The target is the multifunctional methyltransferase subunit TRM112-like protein.

Its sequence is: MKLLSHNMLTSNMIKGVKDGYPLGLIVKNFKSNELDYDESLIKKLIPKLCWKTFISASKCIKPETGLPEELPKDYENNESFLKMAYKYLINVEIVDGEMKCPQTGHVFPIENGIPNMLINKDKE

Our starting minibinder is: QKRARLAILFGEFFSRLIELLDSDGSDEKFEELLEAVGPGFREFFREVFERLRRKARSGSPSPEEIEAAADEVMRSAF

Structure prediction before any mutation:
């Protein structure tokens, strides 16, 4: 599971959950993929992120990432920033861990890079 | 070259989207699926769903069709 996925996922599908974001995160192990840097992609993704959630999640991987706590205003012209954001958002992959609903404490295990997001799905 | 593929990056959502398109593809069920998506990405997935639904009226979209639809949305106005 990538940190991009963590940033976009909520537990709002759980009955009675209104504030299922951000999901709690525990990383048991991770790997780094060797995807080529794509400046166009990262520039389009960053404005859509909850930056605070991404930074908090990245600290579960490494306490000191080099990424600032707040999104810099002129980040589009900062190649080293864009490359570091791409590394943690795209190239880092969580292999084993868990996510947790912040309202109910429901646990979504991450196994072999795949989060299990199956919950009270209506059988139709 | 090892490129990031949008169908893989968003694989969790697209797997659910394929299941929805295989069942009945209703707008109501799609909007329920979007509750699992953070607000910053909902418009991206709505546009991808719309393109895939138009094309995949007779079957499930292939991984290549999903990637093409996602690329088109990402380039145009994401």
């Amino acid at each position: 599971m990538k940190l991009l996925s963590h940033n976009m996922l909520t537990s709002n599908m759980i009955k009675g959950v209104k504030d299922g974001y951000p999901l709690g995160l525990i990383v048991k192990n991770f790997k780094s993929n060797e995807l080529d840097y794509d400046e166009s992609l990262i520039k389009k993704l960053i404005p859509k992120l909850c930056w605070k959630t991404f930074i908090s999640a990245s600290k579960c991987i490494k306490p000191e990432t080099g990424l600032p706590e707040e999104l810099p205003k002129d980040y589009e012209n900062n190649e080293s920033f864009l490359k570091m954001a791409y590394k943690y958002l795209i190239n880092v992959e969580i292999v084993d861990g868990e996510m947790k609903c912040p309202q109910t404490g429901h646990v979504f295990p991450i196994e072999n890079g795949i989060p299990n997001m199956l919950i009270n799905k209506d059988k139709e | 070259q090892k490129r990031a593929r949008l169908a893989i990056l968003f694989g969790e959502f697209f797997s659910r989207l394929i299941e929805l398109l295989d069942s009945d593809g209703s707008d109501e069920k799609f909007e329920e699926l979007l509750e699992a998506v953070g607000p910053g990405f909902r418009e991206f997935f709505r546009e991808v769903f719309e393109r895939l639904r138009r094309k995949a009226r007779s079957g499930s979209p292939s991984p290549e069709e999903i990637e093409a639809a996602a690329d088109e949305v990402m380039r145009s106005a994401f």

Every structure and every change in binding here is predicted rather than measured.

We begin with the binder mutation R16I, which is expected to weaken the complex. In the starting design, our reference, this helix 1 arginine hydrogen-bonds to the backbone of target M117. An isoleucine side chain cannot do that, which may explain the loss, though the mutant cannot be placed reliably on the target.

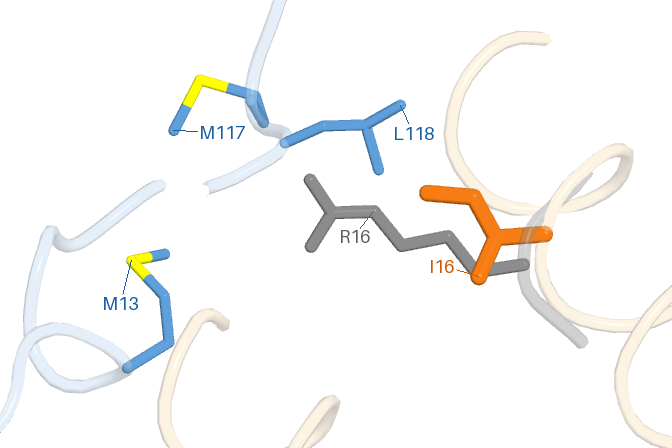
R16I beside target M13, M117 and L118, with the old side chain gray, the new one orange and target residues blue. In every panel, a dashed line is a polar contact in that particular model; the text follows the consensus of the predictions, so the two can differ.

In short, L9F/F78M is a predicted setback. Binder L9 rests against target K2 and I90, and binder F78 against target K48. Phenylalanine might crowd the first site, or methionine cover the second less well, but without a trustworthy structure we cannot say.

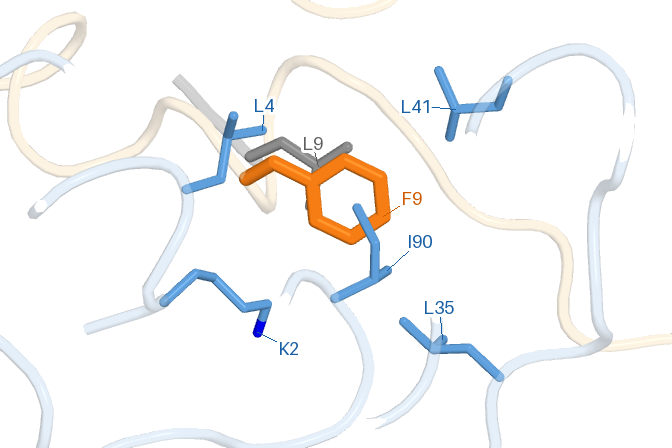
L9F with target K2, L4, L35, L41 and I90.

For A4D/R42Q, predicted affinity falls. Binder A4 only grazes target L35, L41, Y86 and I90, while binder R42 just reaches target N12. A charge beside that hydrophobic patch could be costly, but the mutant's placement is uncertain and neither mutation is tested alone.

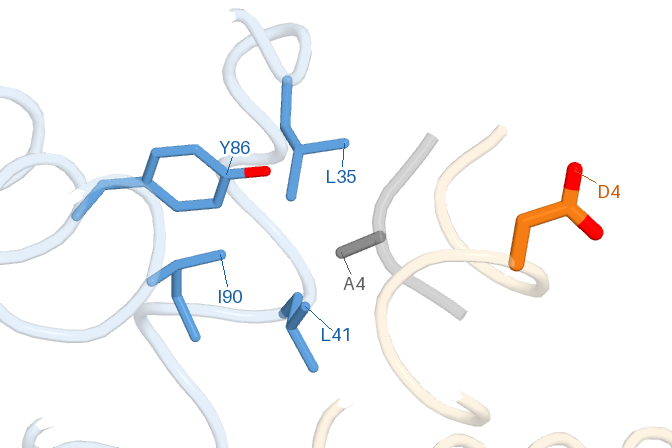
A4D laid onto the reference pose, with target L35, L41, Y86 and I90.

Note that K2R is expected to leave binding about unchanged, so we keep lysine. Both side chains lie against target E34 and L35, and the backbone hydrogen bonding with target D36 survives, as suits an exchange between long, positive residues.

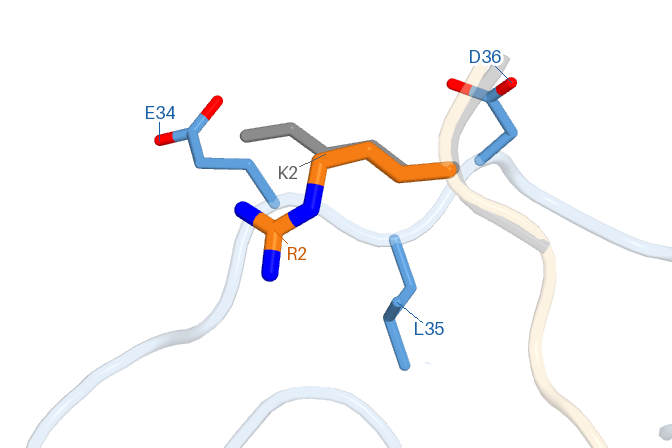
K2R with target E34, L35 and D36.

R16Y/M74Y amounts to a computed setback. It replaces the arginine that bonds to target M117 and the helix 4 methionine that lies against target K44. Rigid rings may fit poorly where flexible chains sat, though no dependable model of the new contacts emerges.

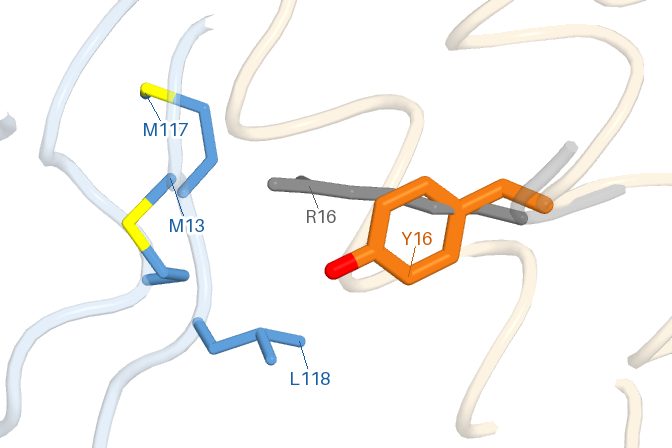
R16Y laid onto the reference pose, with target M13, M117 and L118.

With K2L/E12L, modelled affinity falls sharply. In the reference, binder K2 lies along target E34 and L35, while binder E12 hydrogen-bonds to target S5 and touches P115. Leucine cannot supply that side-chain bond, a plausible cause, but either mutation could be responsible and the mutant's binding mode is unresolved.

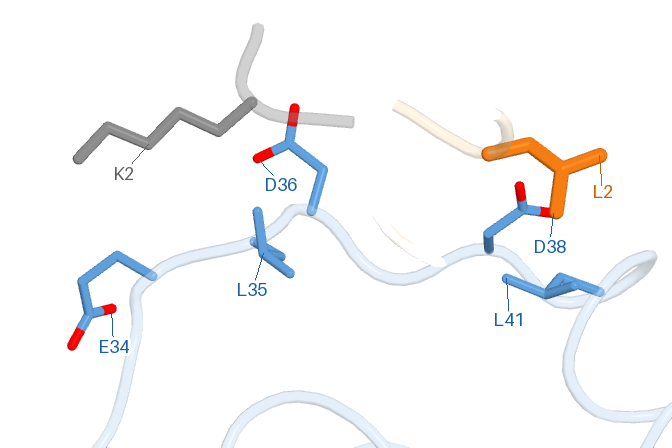
K2L laid onto the reference pose, with target E34, L35, D36, D38 and L41.

A36S/G38R is expected to strengthen the complex. Binder position 36, in helix 2, keeps its backbone hydrogen bond to target T10, and loop position 38 keeps its own to target M8. But where glycine had no side chain, arginine now hydrogen-bonds to target N7 and the K48 backbone, and lies against M8 and Y21. That suggests arginine drives the gain, although serine may contribute. We carry both forward as the new reference.

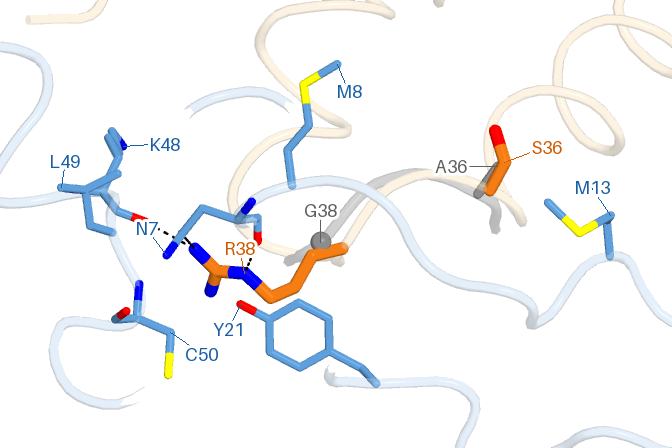
A36S/G38R with target N7, M8, M13, Y21, K48, L49 and C50.

The prediction for L9V is an improvement, and it joins the reference. The smaller helix 1 residue keeps target I90, gives up target K2 and S5, and picks up L41. Nearby, binder A4, I8 and F13 gain contacts with target L35, K2 and S5 respectively, although binder F41 loses target L4. Perhaps less bulk lets the helix settle better, which would also fit the earlier result with phenylalanine.

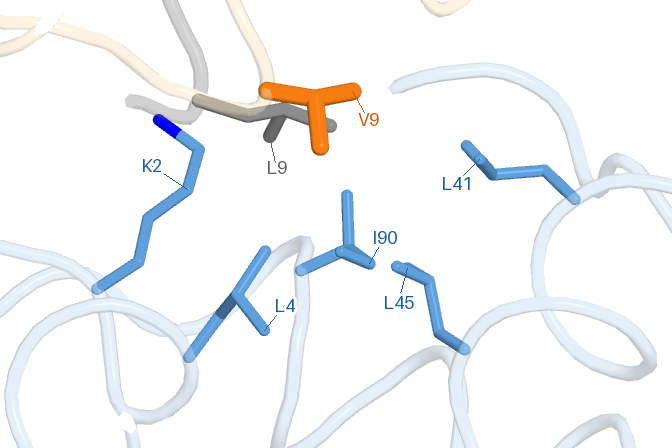
L9V with target K2, L4, L41, L45 and I90.

For the F10Y mutant, predicted affinity drops steeply. Binder F10 sits against target L4 and M8, and tyrosine retains only M8. Its helix 1 neighbours I8 and F13 lose contacts too. The likely lesson is that this hydrophobic site has little tolerance for an added hydroxyl.

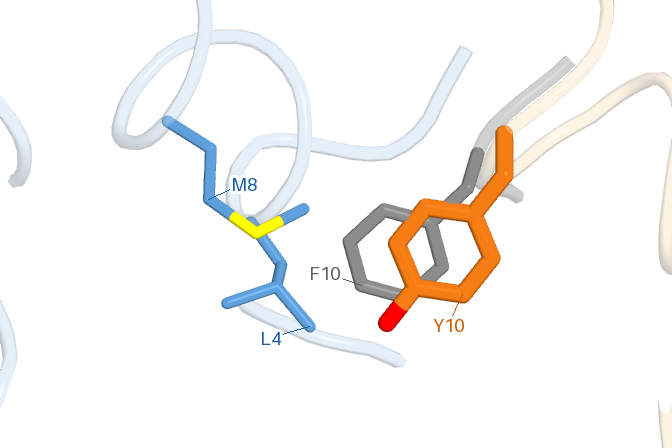
F10Y with target L4 and M8, the old binder laid onto the new pose.

R16I, now made in the current reference, is expected to weaken the complex greatly. Here the arginine merely brushes target L118, and isoleucine makes no lasting contact. So small a difference does not explain so large a loss.

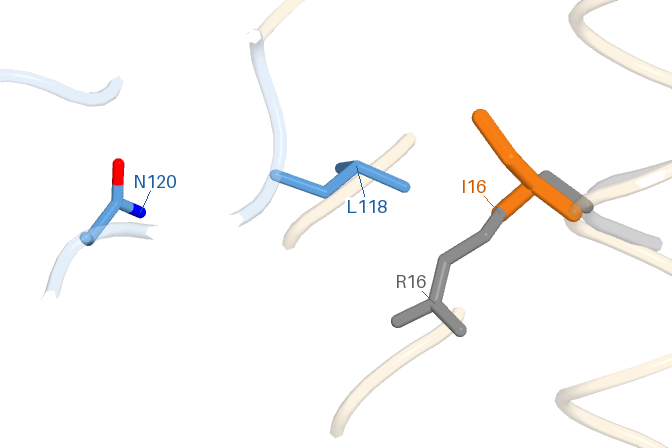
R16I with target L118 and N120.

E35H/S36A comes out as a large predicted setback. Both helix 2 positions keep their backbone hydrogen bonds to target T10, and binder F41 regains target L4, but histidine loses the glutamate's contact with target M13. That contact, the negative charge or the serine hydroxyl might matter; this pair cannot separate them.

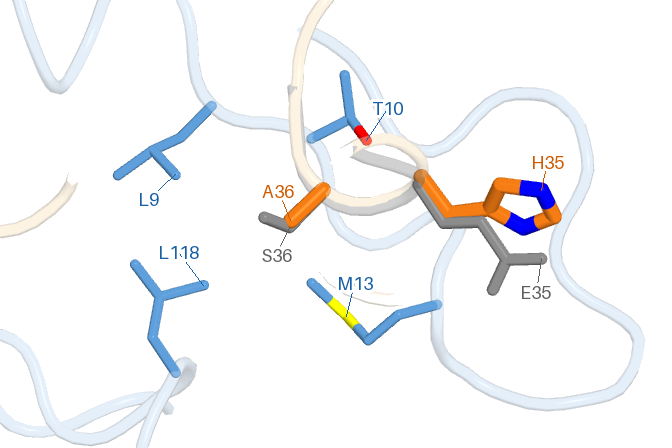
E35H/S36A with target L9, T10, M13 and L118.

With R5F, computed affinity falls far below the reference. This loop arginine has no stable partner on the target, whereas phenylalanine reaches target D38 and L41. Despite that and other gains, binder K2 loses its backbone pairing with target D36, binder A4 leaves target L35, and binder E35 leaves target M13. The ring may win its contacts by pulling the loop out of position.

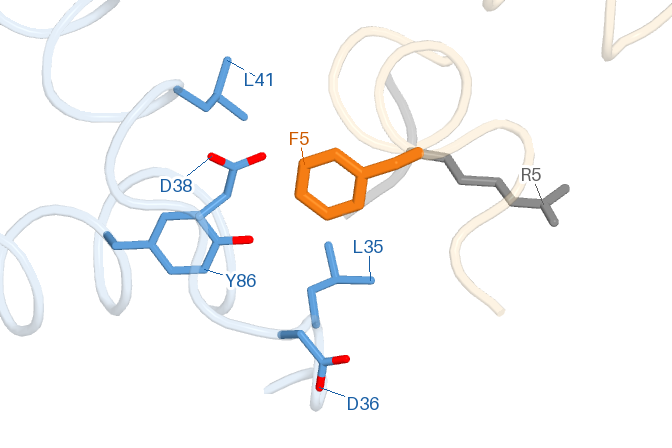
R5F with target L35, D36, D38, L41 and Y86.

F78Y is expected to weaken binding substantially. The binder's terminal phenylalanine lies against target K44 and K48. Tyrosine stays on K44 and hydrogen-bonds to its backbone, but lets go of K48. Covering both lysines, whose long stems are hydrophobic, seems to be worth more than the added bond.

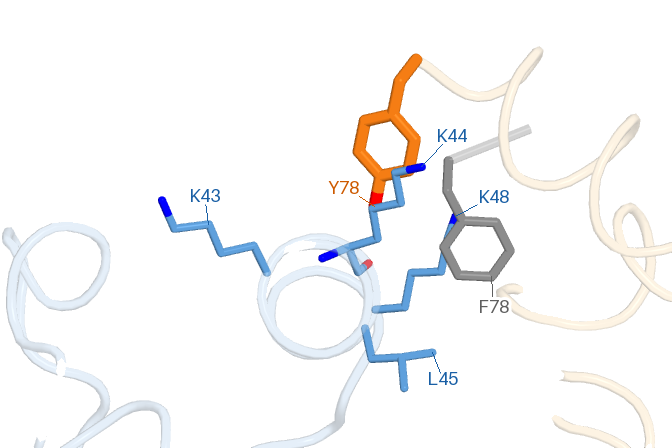
F78Y with target K43, K44, L45 and K48, the old binder laid onto the new pose.

The prediction for E19R is a roughly neutral change, so the reference stands. Neither residue holds a contact with the target from this spot on helix 1. Farther away, binder K2 and A4 trade contacts around target L35, D36 and D38, with no evident net benefit.

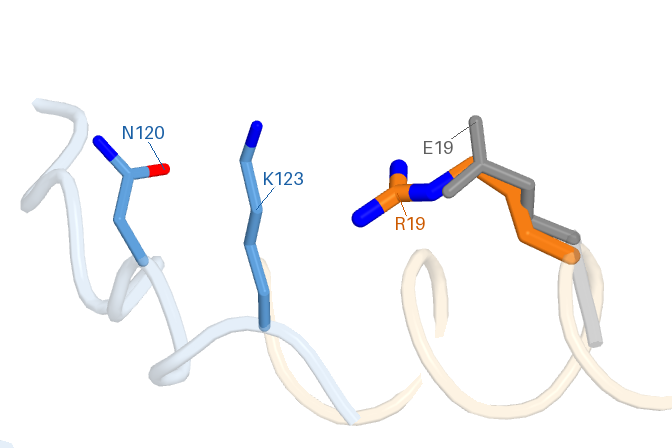
E19R with target N120 and K123.

For F13I/K29T, predicted affinity rises, and both mutations enter the reference. In helix 1, isoleucine keeps target M8 and L9 while releasing S5 and L118. Binder F10 now reaches target L45, and binder E12 gains a contact with target M1 and a salt bridge to target K2. Again, a smaller side chain may help its neighbours seat themselves. Loop position 29 has no persistent target contact before or after, but we cannot exclude an indirect contribution.

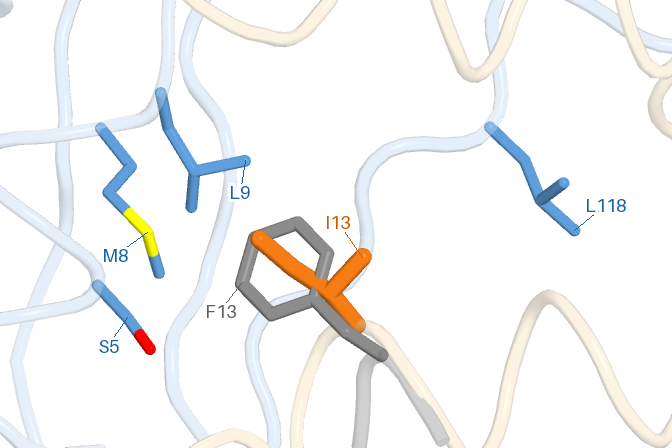
F13I with target S5, M8, L9 and L118.

E12D/E32Q is expected to weaken the complex considerably. Aspartate keeps target M1 and the hydrogen bond to S5, but loses P115 and the salt bridge to target K2. Binder R16, D27 and S36 also lose contacts, while position 32 stays at the fringe near target M13. Aspartate's shorter reach is the likelier cause, though it is not tested alone.

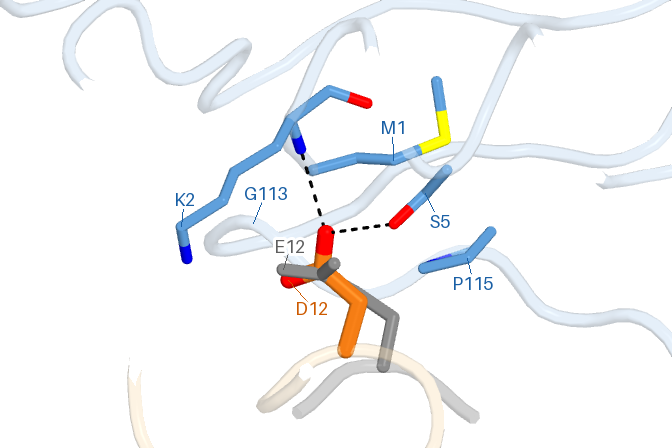
E12D with target M1, K2, S5, G113 and P115.

The best design overall therefore carries L9V/F13I/K29T/A36S/G38R. It is predicted to bind far better than the start, with a confidently modelled interface.

Its sequence is: QKRARLAIVFGEIFSRLIELLDSDGSDETFEELLESVRPGFREFFREVFERLRRKARSGSPSPEEIEAAADEVMRSAF

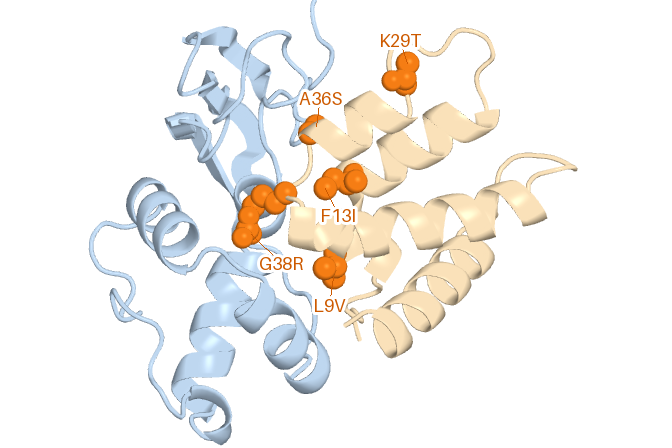
The whole final complex, with the target pale blue, the binder pale orange and side chains that differ from the start as orange spheres.

So what does this target want? The predictions favor a hydrophobic centre, with binder F10, I13, F41 and F45 gathered around target M8, and binder V9 against target L41 and I90. They prefer phenylalanine at 10 and compact, branched side chains at 9 and probably 13.

Around that centre, they appear to favor polar side chains with reach: glutamate at 12 for target K2 and S5, arginine at 38 for target N7, Y21 and the K48 backbone, and arginine at 16 beside target M117. At the edges, they favor lysine or arginine at 2, phenylalanine at 78 across target K44 and K48, and intact backbone bonds to target D36 and, from binder E35 and S36, to target T10.

They argue against tyrosine at 10 or 78, isoleucine at 16, phenylalanine at 5, and probably a shorter or nonpolar residue at 12. In these models, a new contact is worth having only after we weigh what it displaces.